Mutating a minibinder against 16S rRNA aminocarboxypropyltransferase

A phenylalanine on a loop of 16S rRNA aminocarboxypropyltransferase marks the site studied here. With a tryptophan and nearby leucines, it forms a hydrophobic patch bordered by charged side chains. Its partner is a helical minibinder of 83 residues. All structures and effects below are predictions from a structural model, plausible but not verified by experiment.

Target sequence: MTSSNFAKESSNLFCLHYNQCDPKKCTSLKLNKLNLLKIIKSIRGNFKKSIILTPFALQEIKIDDRGKLTKYGLIVIDCSWKNILRLKMSNFEYPRKLPPLIAANPTNYGKWEKLSSVEALAAALYITNYSNQANLILSKFSWGTQFKKLNKFEKKE

Starting binder sequence: DDEDDKELKKNIVELLKMYAENYDSGSYEQIAAMLVEVIIELFKDDKDKTDKAKKVYDKFKKKGFSKESFKEFSDKLIKILNQ

Co-folded model of the target and the binder:
Amino acid sequence: MTSSNFAKESSNLFCLHYNQCDPKKCTSLKLNKLNLLKIIKSIRGNFKKSIILTPFALQEIKIDDRGKLTKYGLIVIDCSWKNILRLKMSNFEYPRKLPPLIAANPTNYGKWEKLSSVEALAAALYITNYSNQANLILSKFSWGTQFKKLNKFEKKE
Amino acid sequence: DDEDDKELKKNIVELLKMYAENYDSGSYEQIAAMLVEVIIELFKDDKDKTDKAKKVYDKFKKKGFSKESFKEFSDKLIKILNQ
């Protein structure tokens, strides 16, 4: 395997973080400490062209979004739904929602749409065929394999 | 923050209208549930508004969400938001 092939197998991951979670429980902060995700303070400039995960987007993320992930990366917003709605959706070119998925994180196990940041990122990466990267970030969490199994990403076509 | 809450109400109204106009948005029930949860949190100290929002959601959940019923649902929630 060469470094150039490996570089094509991943998307840049970003989190808009509001510092409102318990740092010990925040999956985006753990990924940042492991150098698997960068924290950003605002969505400006080229970040407006990134795929931005929000449950309030009209369009589901699809495999066709892979090119945008490659070029501009993937942003998760790590805050409450209320704070997500304070952001003006029209400011973003590619807001995307996830299909219905079941949380595996300990706080929200079995609940719909209560995904941690790492679960949301992994789902988007699976859907856009960045499966090795999705596996990598989930592997940093003891419940990560459960998320993959609960949502049948291991059997994905 | 009252100013932040005013902008949040505006964004919720805009989103409700956007979903009512777009057929391709997927699950109307899922979006309705999430917006009602935010509305209940926004008005947590106003039992009348939170009870009204819950009753509106329950009515339309039983009726079933469609493009047509989501438009009616949206209009009722916007009325609550603007009281």
């Amino acid at each position: 395997m060469t470094s150039s092939n490996f570089a094509k197998e991943s998307s840049n991951l970003f989190c808009l973080h509001y510092n409102q979670c318990d740092p010990k429980k925040c999956t985006s902060l753990k990924l940042n400490k492991l150098n698997l995700l960068k924290i950003i303070k605002s969505i400006r400039g080229n970040f407006k062209k990134s795929i931005i995960l929000t449950p309030f987007a009209l369009q589901e993320i699809k495999i066709d979004d892979r090119g945008k992930l490659t070029k501009y990366g993937l942003i998760v917003i790590d805050c409450s739904w209320k704070n997500i709605l304070r952001l003006k959706m029209s400011n973003f070119e590619y807001p995307r929602k996830l299909p219905p998925l079941i949380a595996a994180n300990p706080t929200n196990y079995g609940k719909w749409e209560k995904l941690s940041s790492v679960e949301a990122l992994a789902a988007a990466l699976y859907i856009t065929n960045y499966s090795n990267q999705a596996n990598l970030i989930l592997s940093k969490f003891s419940w990560g394999t459960q998320f993959k199994k609960l949502n049948k990403f291991e059997k994905k076509e | 923050d009252d100013e932040d809450d005013k902008e949040l109400k505006k964004n919720i109204v805009e989103l409700l209208k956007m979903y009512a106009e777009n057929y391709d948005s997927g699950s109307y029930e899922q979006i309705a549930a999430m917006l009602v949860e935010v509305i209940i949190e926004l008005f947590k100290d106003d039992k009348d508004k939170t009870d009204k929002a819950k009753k509106v959601y329950d009515k339309f959940k039983k009726k079933g969400f469609s493009k047509e019923s989501f438009k009616e649902f949206s209009d009722k929630l916007i009325k609550i938001l603007n009281q």

At the start, binder Leu15, Tyr19, Met34 and Leu35 gather around target Phe56, while binder Leu8 and Val38 lie against the target helix carrying Lys82 and Leu85. Each variant is made from the running best and compared with it. Mutations are always in the binder, and target residues are labelled as such.

1. The first variant is N11W+L15W+Y19W+L35Y. In helix 1, Asn11 hydrogen-bonds to the backbone of target Leu85 and Arg86, and Tyr19 to that of target Phe56 and Ala57. Leu15 and, in helix 2, Leu35 rest on target Phe56. The variant is far less likely to bind, by the model, and is dropped. No reliable complex emerges, perhaps because the larger rings overcrowd a closely fitted surface.

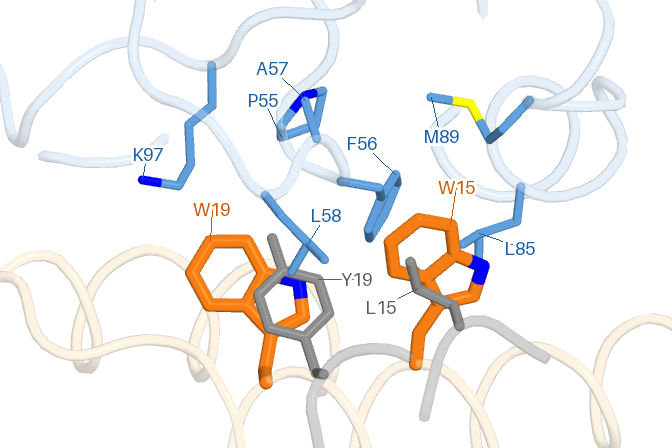
Y19W and L15W are shown near target Phe56, Ala57 and Leu58, with old side chains gray, new ones orange and target residues blue. Throughout, dashed lines are the polar contacts of just the one model drawn; the discussion ignores those that don't recur across predictions.

2. Y19H changes the helix 1 tyrosine that bonds to the target backbone and lies against target Phe56 and Leu58. The mutation is predicted to improve binding and enters the running best. His19 keeps the hydrogen bond to the backbone of target Phe56 and the contact with target Leu58. It gains no contact, but a smaller polar ring may fit this loop more comfortably.

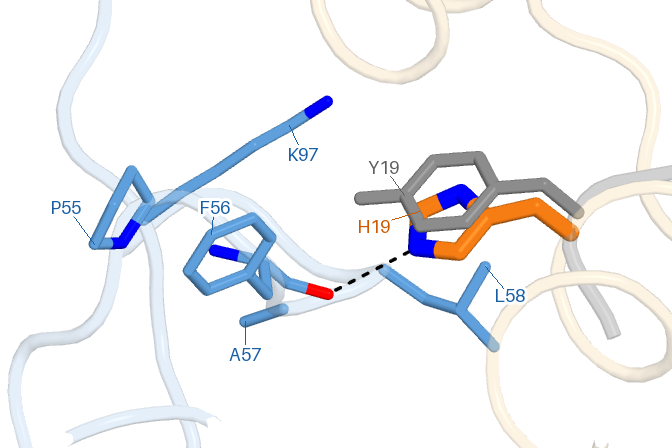
Y19H is shown beside target Phe56, Ala57 and Leu58.

3. V13I enlarges Val13, a helix 1 residue with no lasting contact with the target. Predicted binding is about the same, so valine stays. Ile13 also makes no steady contact, which probably explains why the extra carbon matters so little.

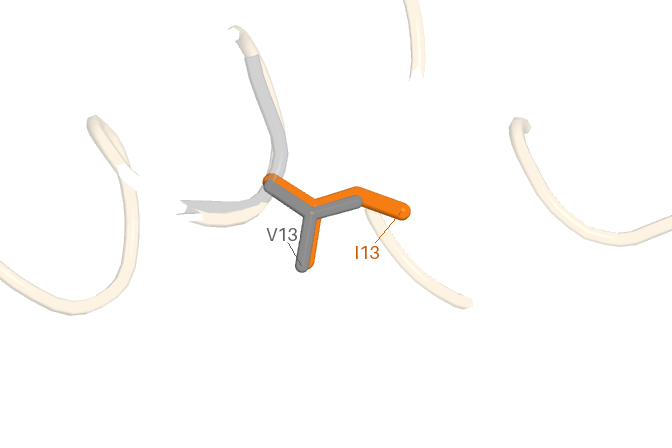
V13I is shown with no target residue close enough to draw.

4. D5E+N11R+Q30L+E41D alters polar residues in helices 1 and 2. Asp5 forms a salt bridge with target Arg86, Asn11 bonds to the target backbone, Gln30 hydrogen-bonds to target Glu113, and Glu41 leans on target Lys82. The set is expected to reduce affinity and is not kept. Asp41 pairs with target Lys82 and Asp4 with target Arg86, but Glu5 loses its bridge and Leu30 cannot form the side-chain hydrogen bond. Arg11 keeps only the backbone bond to target Leu85 and brings positive charge near target Lys88, which may add repulsion.

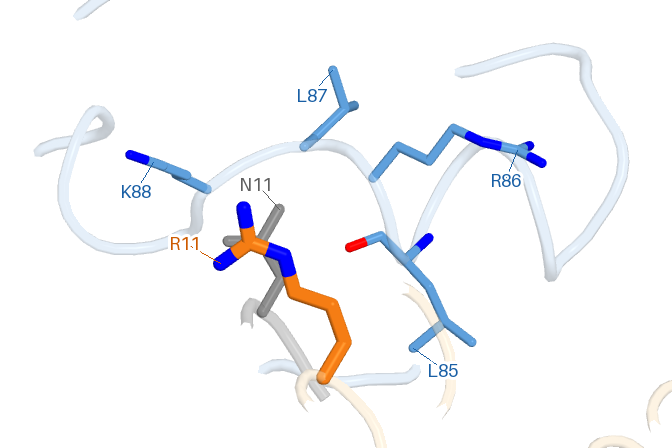
N11R is shown with target Leu85, Arg86, Leu87 and Lys88.

5. M18L replaces the helix 1 methionine that touches target Leu58. Affinity is expected to stay essentially level, and Met18 is retained. Leu18 meets the same target leucine, suggesting that either hydrophobic side chain can supply this contact.

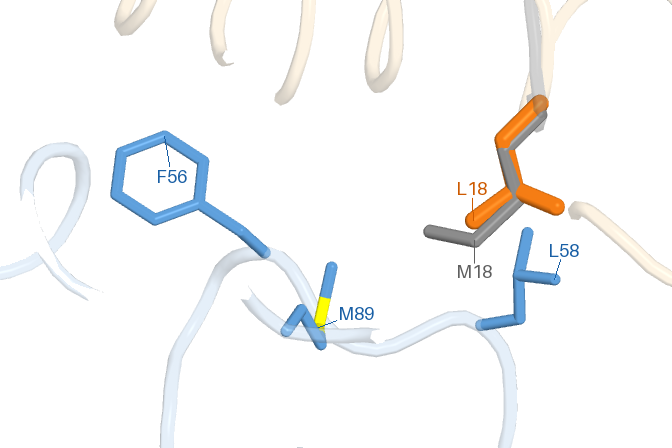
M18L is shown near target Phe56, Leu58 and Met89.

6. Next comes D4N+E14Q+L15V+M34D. The backbone of Asp4 bonds to target Arg86, Glu14 grazes target Lys88 and Ser90, and Leu15 touches target Phe56. In helix 2, Met34 nestles against target Pro55, Phe56 and Trp81. This variant is predicted to bind far worse and is discarded. The model finds no convincing placement for it. Putting charged Asp34 against nonpolar rings is a plausible cause, though it is not tested alone.

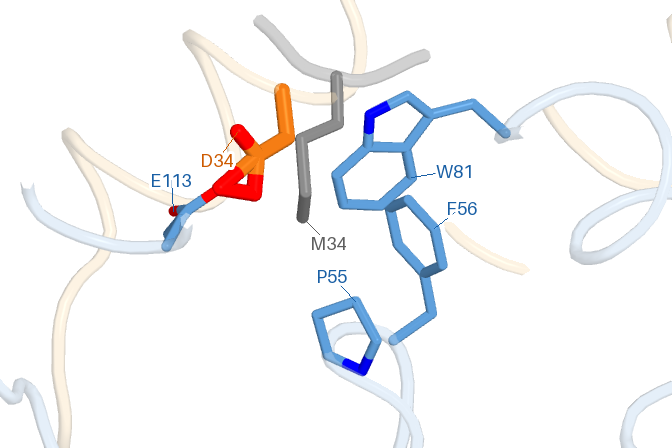
M34D is shown among target Pro55, Phe56 and Trp81.

7. Q30H+M34L+E41Y runs along helix 2, where Gln30 bonds to target Glu113, Met34 spans target Pro55, Phe56 and Trp81, and Glu41 contacts target Lys82. The combination is predicted to impair binding, so the running best stands. His30 keeps the hydrogen bond and reaches target Pro100. Leu34 loses target Trp81, Tyr41 moves onto that ring, and Asp5 loses its bridge to target Arg86 as Asp4 gains one. Branched leucine may lack methionine's reach, but the rearrangement is too broad to blame on one mutation.

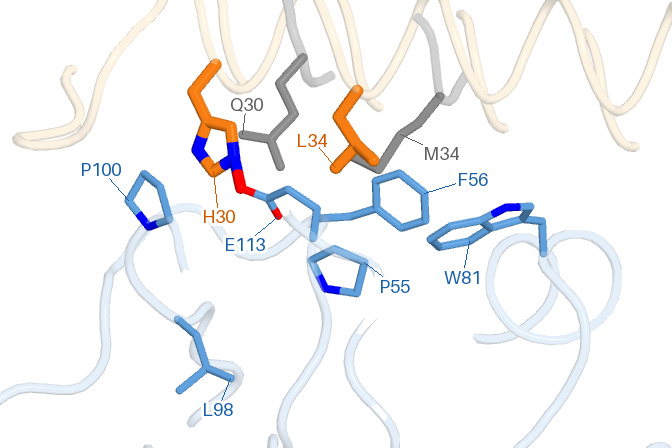
M34L and Q30H are shown with target Phe56, Trp81, Pro100 and Glu113.

8. In D4E+L15V+S27Y, the outgoing Asp4 bonds through its backbone to target Arg86, Leu15 rests on target Phe56, and Ser27 in helix 2 just brushes target Lys97. The variant is predicted to bind much more tightly and becomes the running best. Glu4 and Val15 preserve the old contacts. Tyr27 hydrogen-bonds to target Glu60 and lies against target Lys97, Pro99 and Pro100. A ring that covers prolines while offering a hydroxyl is the likeliest explanation, although its share is not isolated.

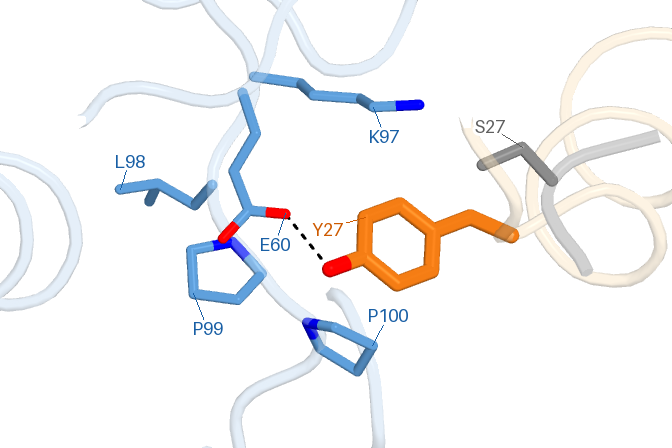
S27Y is shown with target Glu60, Lys97, Pro99 and Pro100.

9. Q30S shortens Gln30 in helix 2, which now lies against target Trp112 and Glu113. The mutation is expected to reduce affinity and is set aside. Ser30 scarcely reaches target Glu113 and no longer meets the tryptophan, so glutamine's length probably provides useful packing.

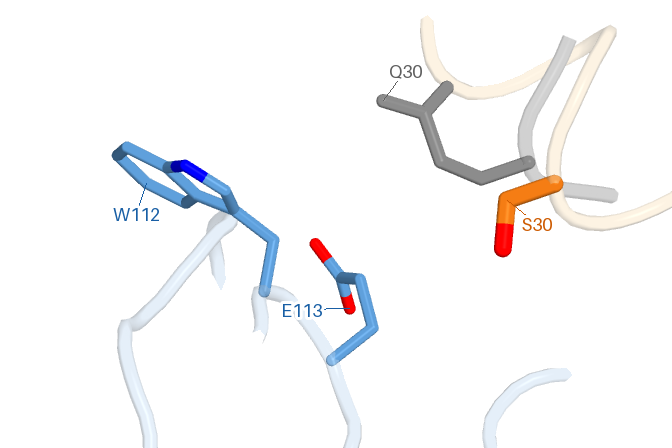
Q30S is shown beside target Trp112 and Glu113.

10. E37L replaces the helix 2 glutamate that rests on target Trp81. The variant is predicted to bind more weakly, and Glu37 stays. Although leucine is more hydrophobic, it makes only glancing contact with the ring. Glutamate's longer, flexible chain may lie along the tryptophan more easily while leaving its charge in water.

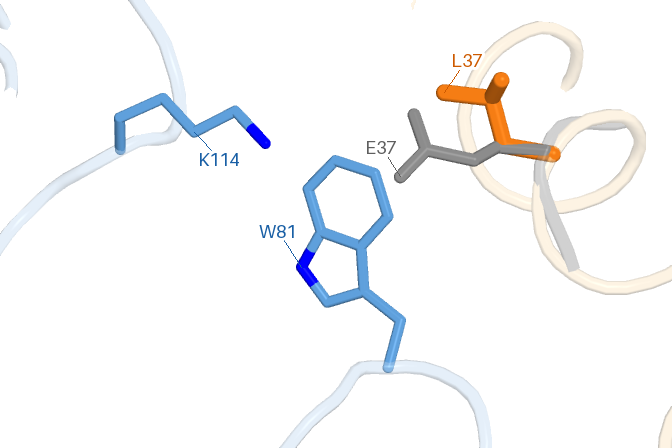
E37L is shown near target Trp81 and Lys114.

11. E14Y+N22R+Q30N+M34L involves both interface helices. Glu14 skims target Lys88, Asn22 touches target Leu58, Gln30 meets target Trp112 and Glu113, and Met34 sits against target Pro55, Phe56 and Trp81. By the model, this variant is much less likely to bind, and it is rejected. Without a dependable bound structure, contacts cannot explain the result, though shortening residue 30 and introducing Leu34 have each accompanied earlier setbacks.

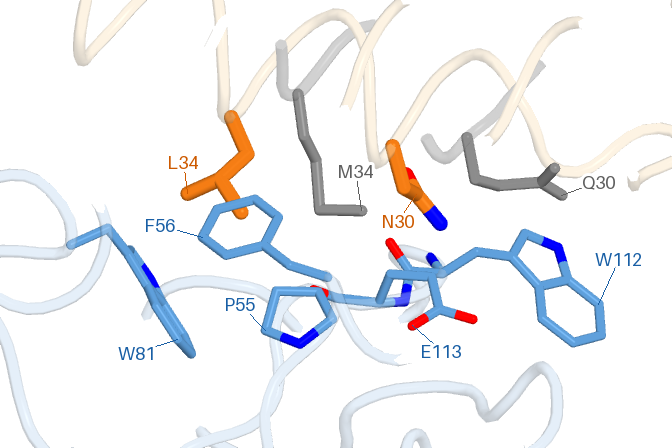
M34L and Q30N are shown with target Phe56, Trp81, Trp112 and Glu113.

12. In S25A+Q30S+I39M+K55A, Ser25 starts out against target Leu58, and Gln30 against target Trp112 and Glu113. Ile39 in helix 2 and Lys55 in helix 3 have no persistent target contact. The set is predicted to impair binding and is left behind. Ala25 loses its contact, while Ser30 hydrogen-bonds to target Glu113 and Ile31 meets target Phe56. These gains apparently do not repay the packing lost at positions 25 and 30.

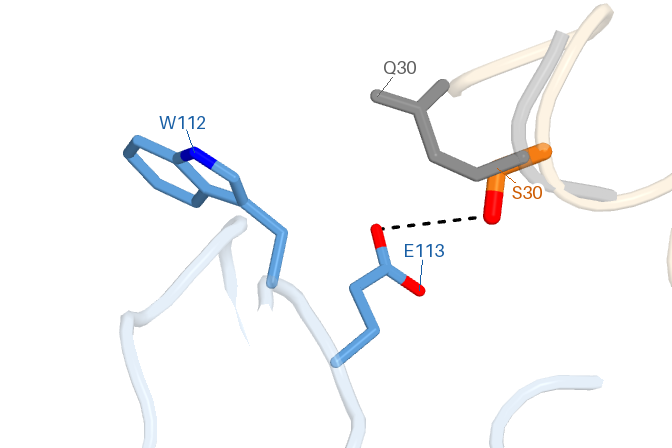
Q30S is shown with target Trp112 and Glu113.

13. L8F puts an aromatic ring in helix 1 where Leu8 fits against target Lys82, Leu85 and Arg86. It is expected to reduce affinity sharply, so leucine remains. Phe8 touches the same residues, but Glu4 loses its backbone hydrogen bond to target Arg86, and Asp5 loses its salt bridge. The ring may push the start of the helix away, so that the cost appears at neighbouring positions.

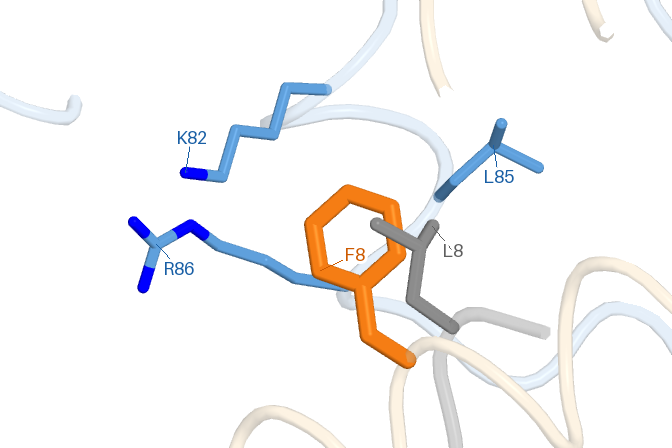
L8F is shown against target Lys82, Leu85 and Arg86.

14. E41D shortens Glu41 in helix 2, which now both lies against target Lys82 and forms a salt bridge with it. Predicted affinity is practically unchanged, and the running best keeps glutamate. Asp41 retains the bridge without the packing, suggesting that side-chain length matters little while the charges still pair.

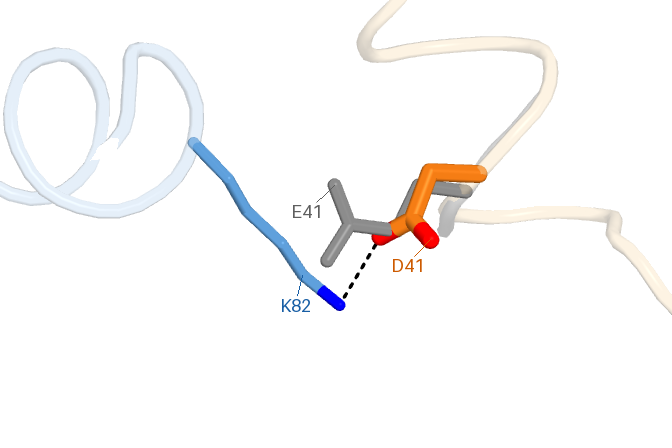
E41D is shown beside target Lys82.

15. E7Q+L8I+K10Y+H19V is confined to helix 1. Glu7 lightly touches target Lys88, Leu8 contacts target Lys82, Leu85 and Arg86, and Lys10 has no steady partner. His19 bonds to the backbone of target Phe56 and touches target Leu58. The variant is predicted to bind much more weakly and is not adopted. Ile8 loses target Leu85, Val19 disengages, and Glu4, Asp5 and Asn11 lose their polar links to target Arg86. The helix probably loosens at both ends.

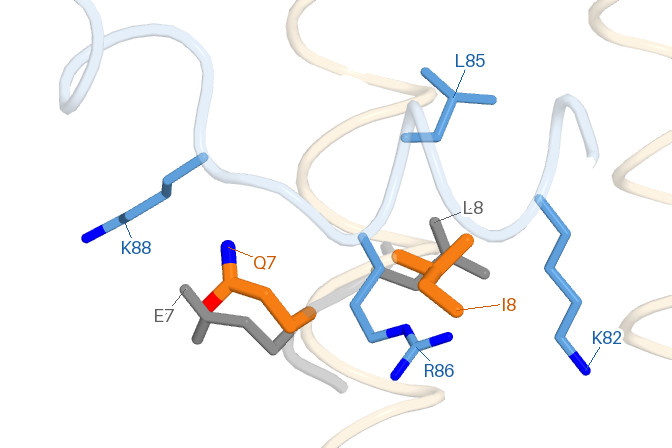
L8I and E7Q are shown with target Lys82, Leu85, Arg86 and Lys88.

16. Y23G+G26K+Q30S+S74A changes Tyr23, a loop residue touching target Leu58, and Gly26, which grazes target Lys97 from helix 2. Gln30 contacts target Trp112 and Glu113, while Ser74 in helix 4 has no steady target contact. The combination is expected to enhance affinity, and all of it enters the running best. Lys26 forms a salt bridge with target Glu60, whereas Gly23 and Ser30 keep only faint contacts. Since Q30S alone was unfavorable, the new charge pair may outweigh a cost at position 30.

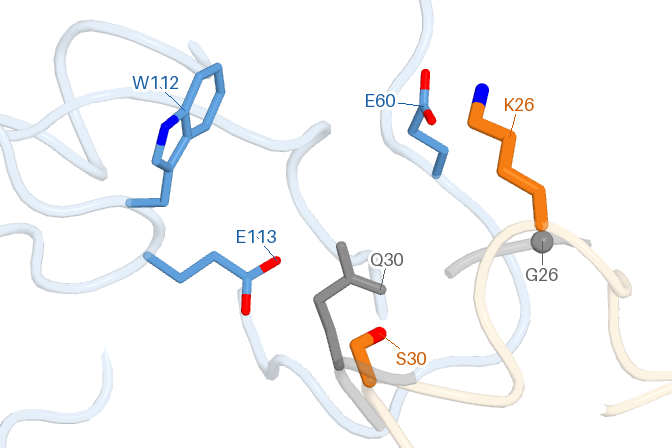
Q30S and G26K are shown with target Glu60, Trp112 and Glu113.

17. L8A+N11W+Y27E+L35F replaces Leu8 and Asn11, which engage target Leu85 and Arg86, along with Tyr27, bonded to target Glu60, and Leu35, seated on target Phe56 and Leu85. The model makes binding far less likely, and the variant is dropped. No trustworthy arrangement is found. A cavity at Ala8, crowding by the new rings, or repulsion between Glu27 and target Glu60 could each contribute.

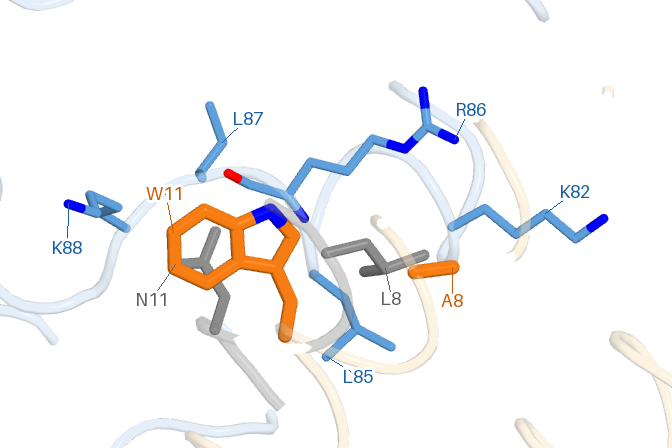
N11W and L8A are shown near target Lys82, Leu85, Arg86 and Lys88.

18. K26N+E37F+E41W lies in helix 2, where Lys26 pairs with target Glu60, Glu37 rests on target Trp81, and Glu41 on target Lys82. It is predicted to bind worse and is not carried forward. The new aromatic residues keep the same partners, but Asn26 loses the salt bridge and Leu8 slips off target Lys82. The added bulk seems not to compensate for those losses.

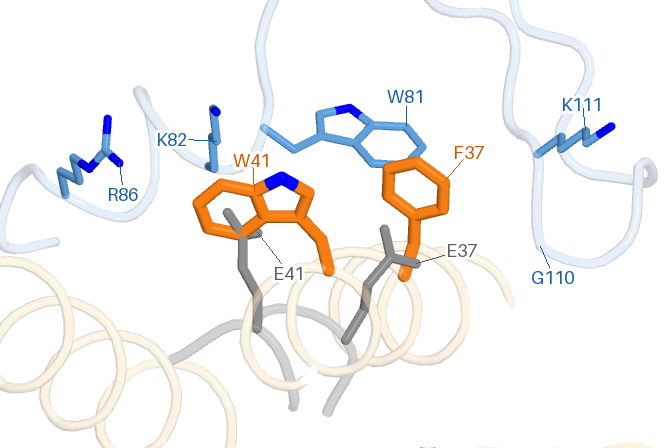
E37F and E41W are shown with target Trp81, Lys82 and Arg86.

19. D5E+E7M+N11A+E37D changes Asp5, paired with target Arg86, and Glu7, which brushes that arginine. Asn11 bonds to the backbone of target Leu85 and Arg86, and Glu37 touches target Trp81. The set is predicted to impair binding greatly and is rejected. Met7 now lies on target Arg86, Ala11 touches target Leu85, and Asp37 stays on target Trp81. However, Glu5 makes no bridge, alanine cannot replace asparagine's hydrogen bonds, and Glu4 loses its backbone bond. Nonpolar contact is probably a poor substitute for this polar network.

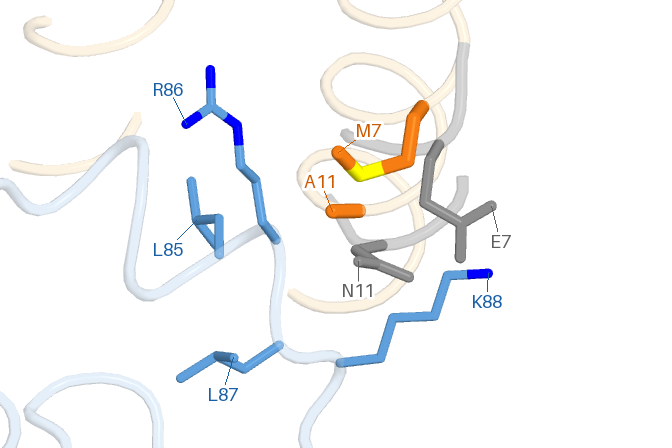
N11A and E7M are shown with target Leu85, Arg86, Leu87 and Lys88.

The best design overall is variant 16, which carries D4E+L15V+Y19H+Y23G+G26K+S27Y+Q30S+S74A relative to the start. It is predicted to bind far better than the starting binder, and its interface is modelled with confidence.

Final binder sequence: DDEEDKELKKNIVEVLKMHAENGDSKYYESIAAMLVEVIIELFKDDKDKTDKAKKVYDKFKKKGFSKESFKEFADKLIKILNQ

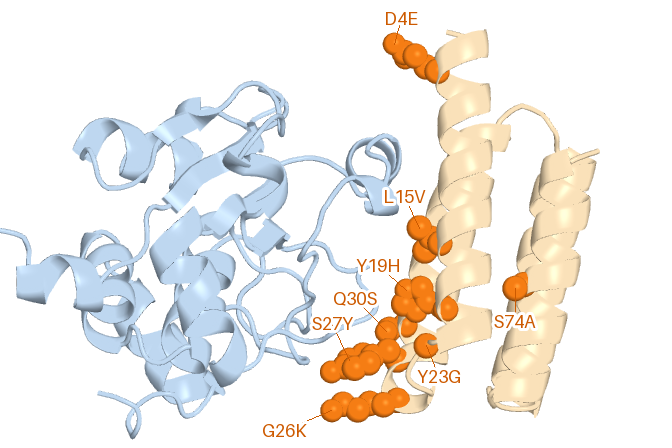
The whole final complex is shown with the target pale blue, the binder pale orange and side chains that differ from the start as orange spheres.

The predictions favor a binder that covers target Phe56, Trp81 and Leu85 with aliphatic side chains, here Leu8, Val15, Met34, Leu35 and Val38. Shape appears to matter most clearly at Leu8, where phenylalanine alone is strongly unfavorable. Every variant replacing Met34 or Leu35 also fares worse, although always alongside other mutations. Position 18 accepts methionine or leucine against target Leu58.

Around that core, the predictions favor well-placed polar groups. Asn11 and His19 hydrogen-bond to the target backbone, and Asp5 pairs with target Arg86, a bridge whose loss consistently accompanies weaker predicted binding. Glutamate at position 37 suits target Trp81 better than leucine does, and either acid at position 41 can pair with target Lys82. Tyr27 and Lys26, each introduced within a favorable combination, extend the interface to target Glu60, with the tyrosine also covering target Lys97 and Pro100. At position 30, glutamine beats serine in the direct comparison, even though the final design carries serine.

The predictions argue against crowding the core with larger rings, placing a charge at position 34, bringing like charges near target Lys88 or Glu60, and trading backbone hydrogen bonds for nonpolar contact.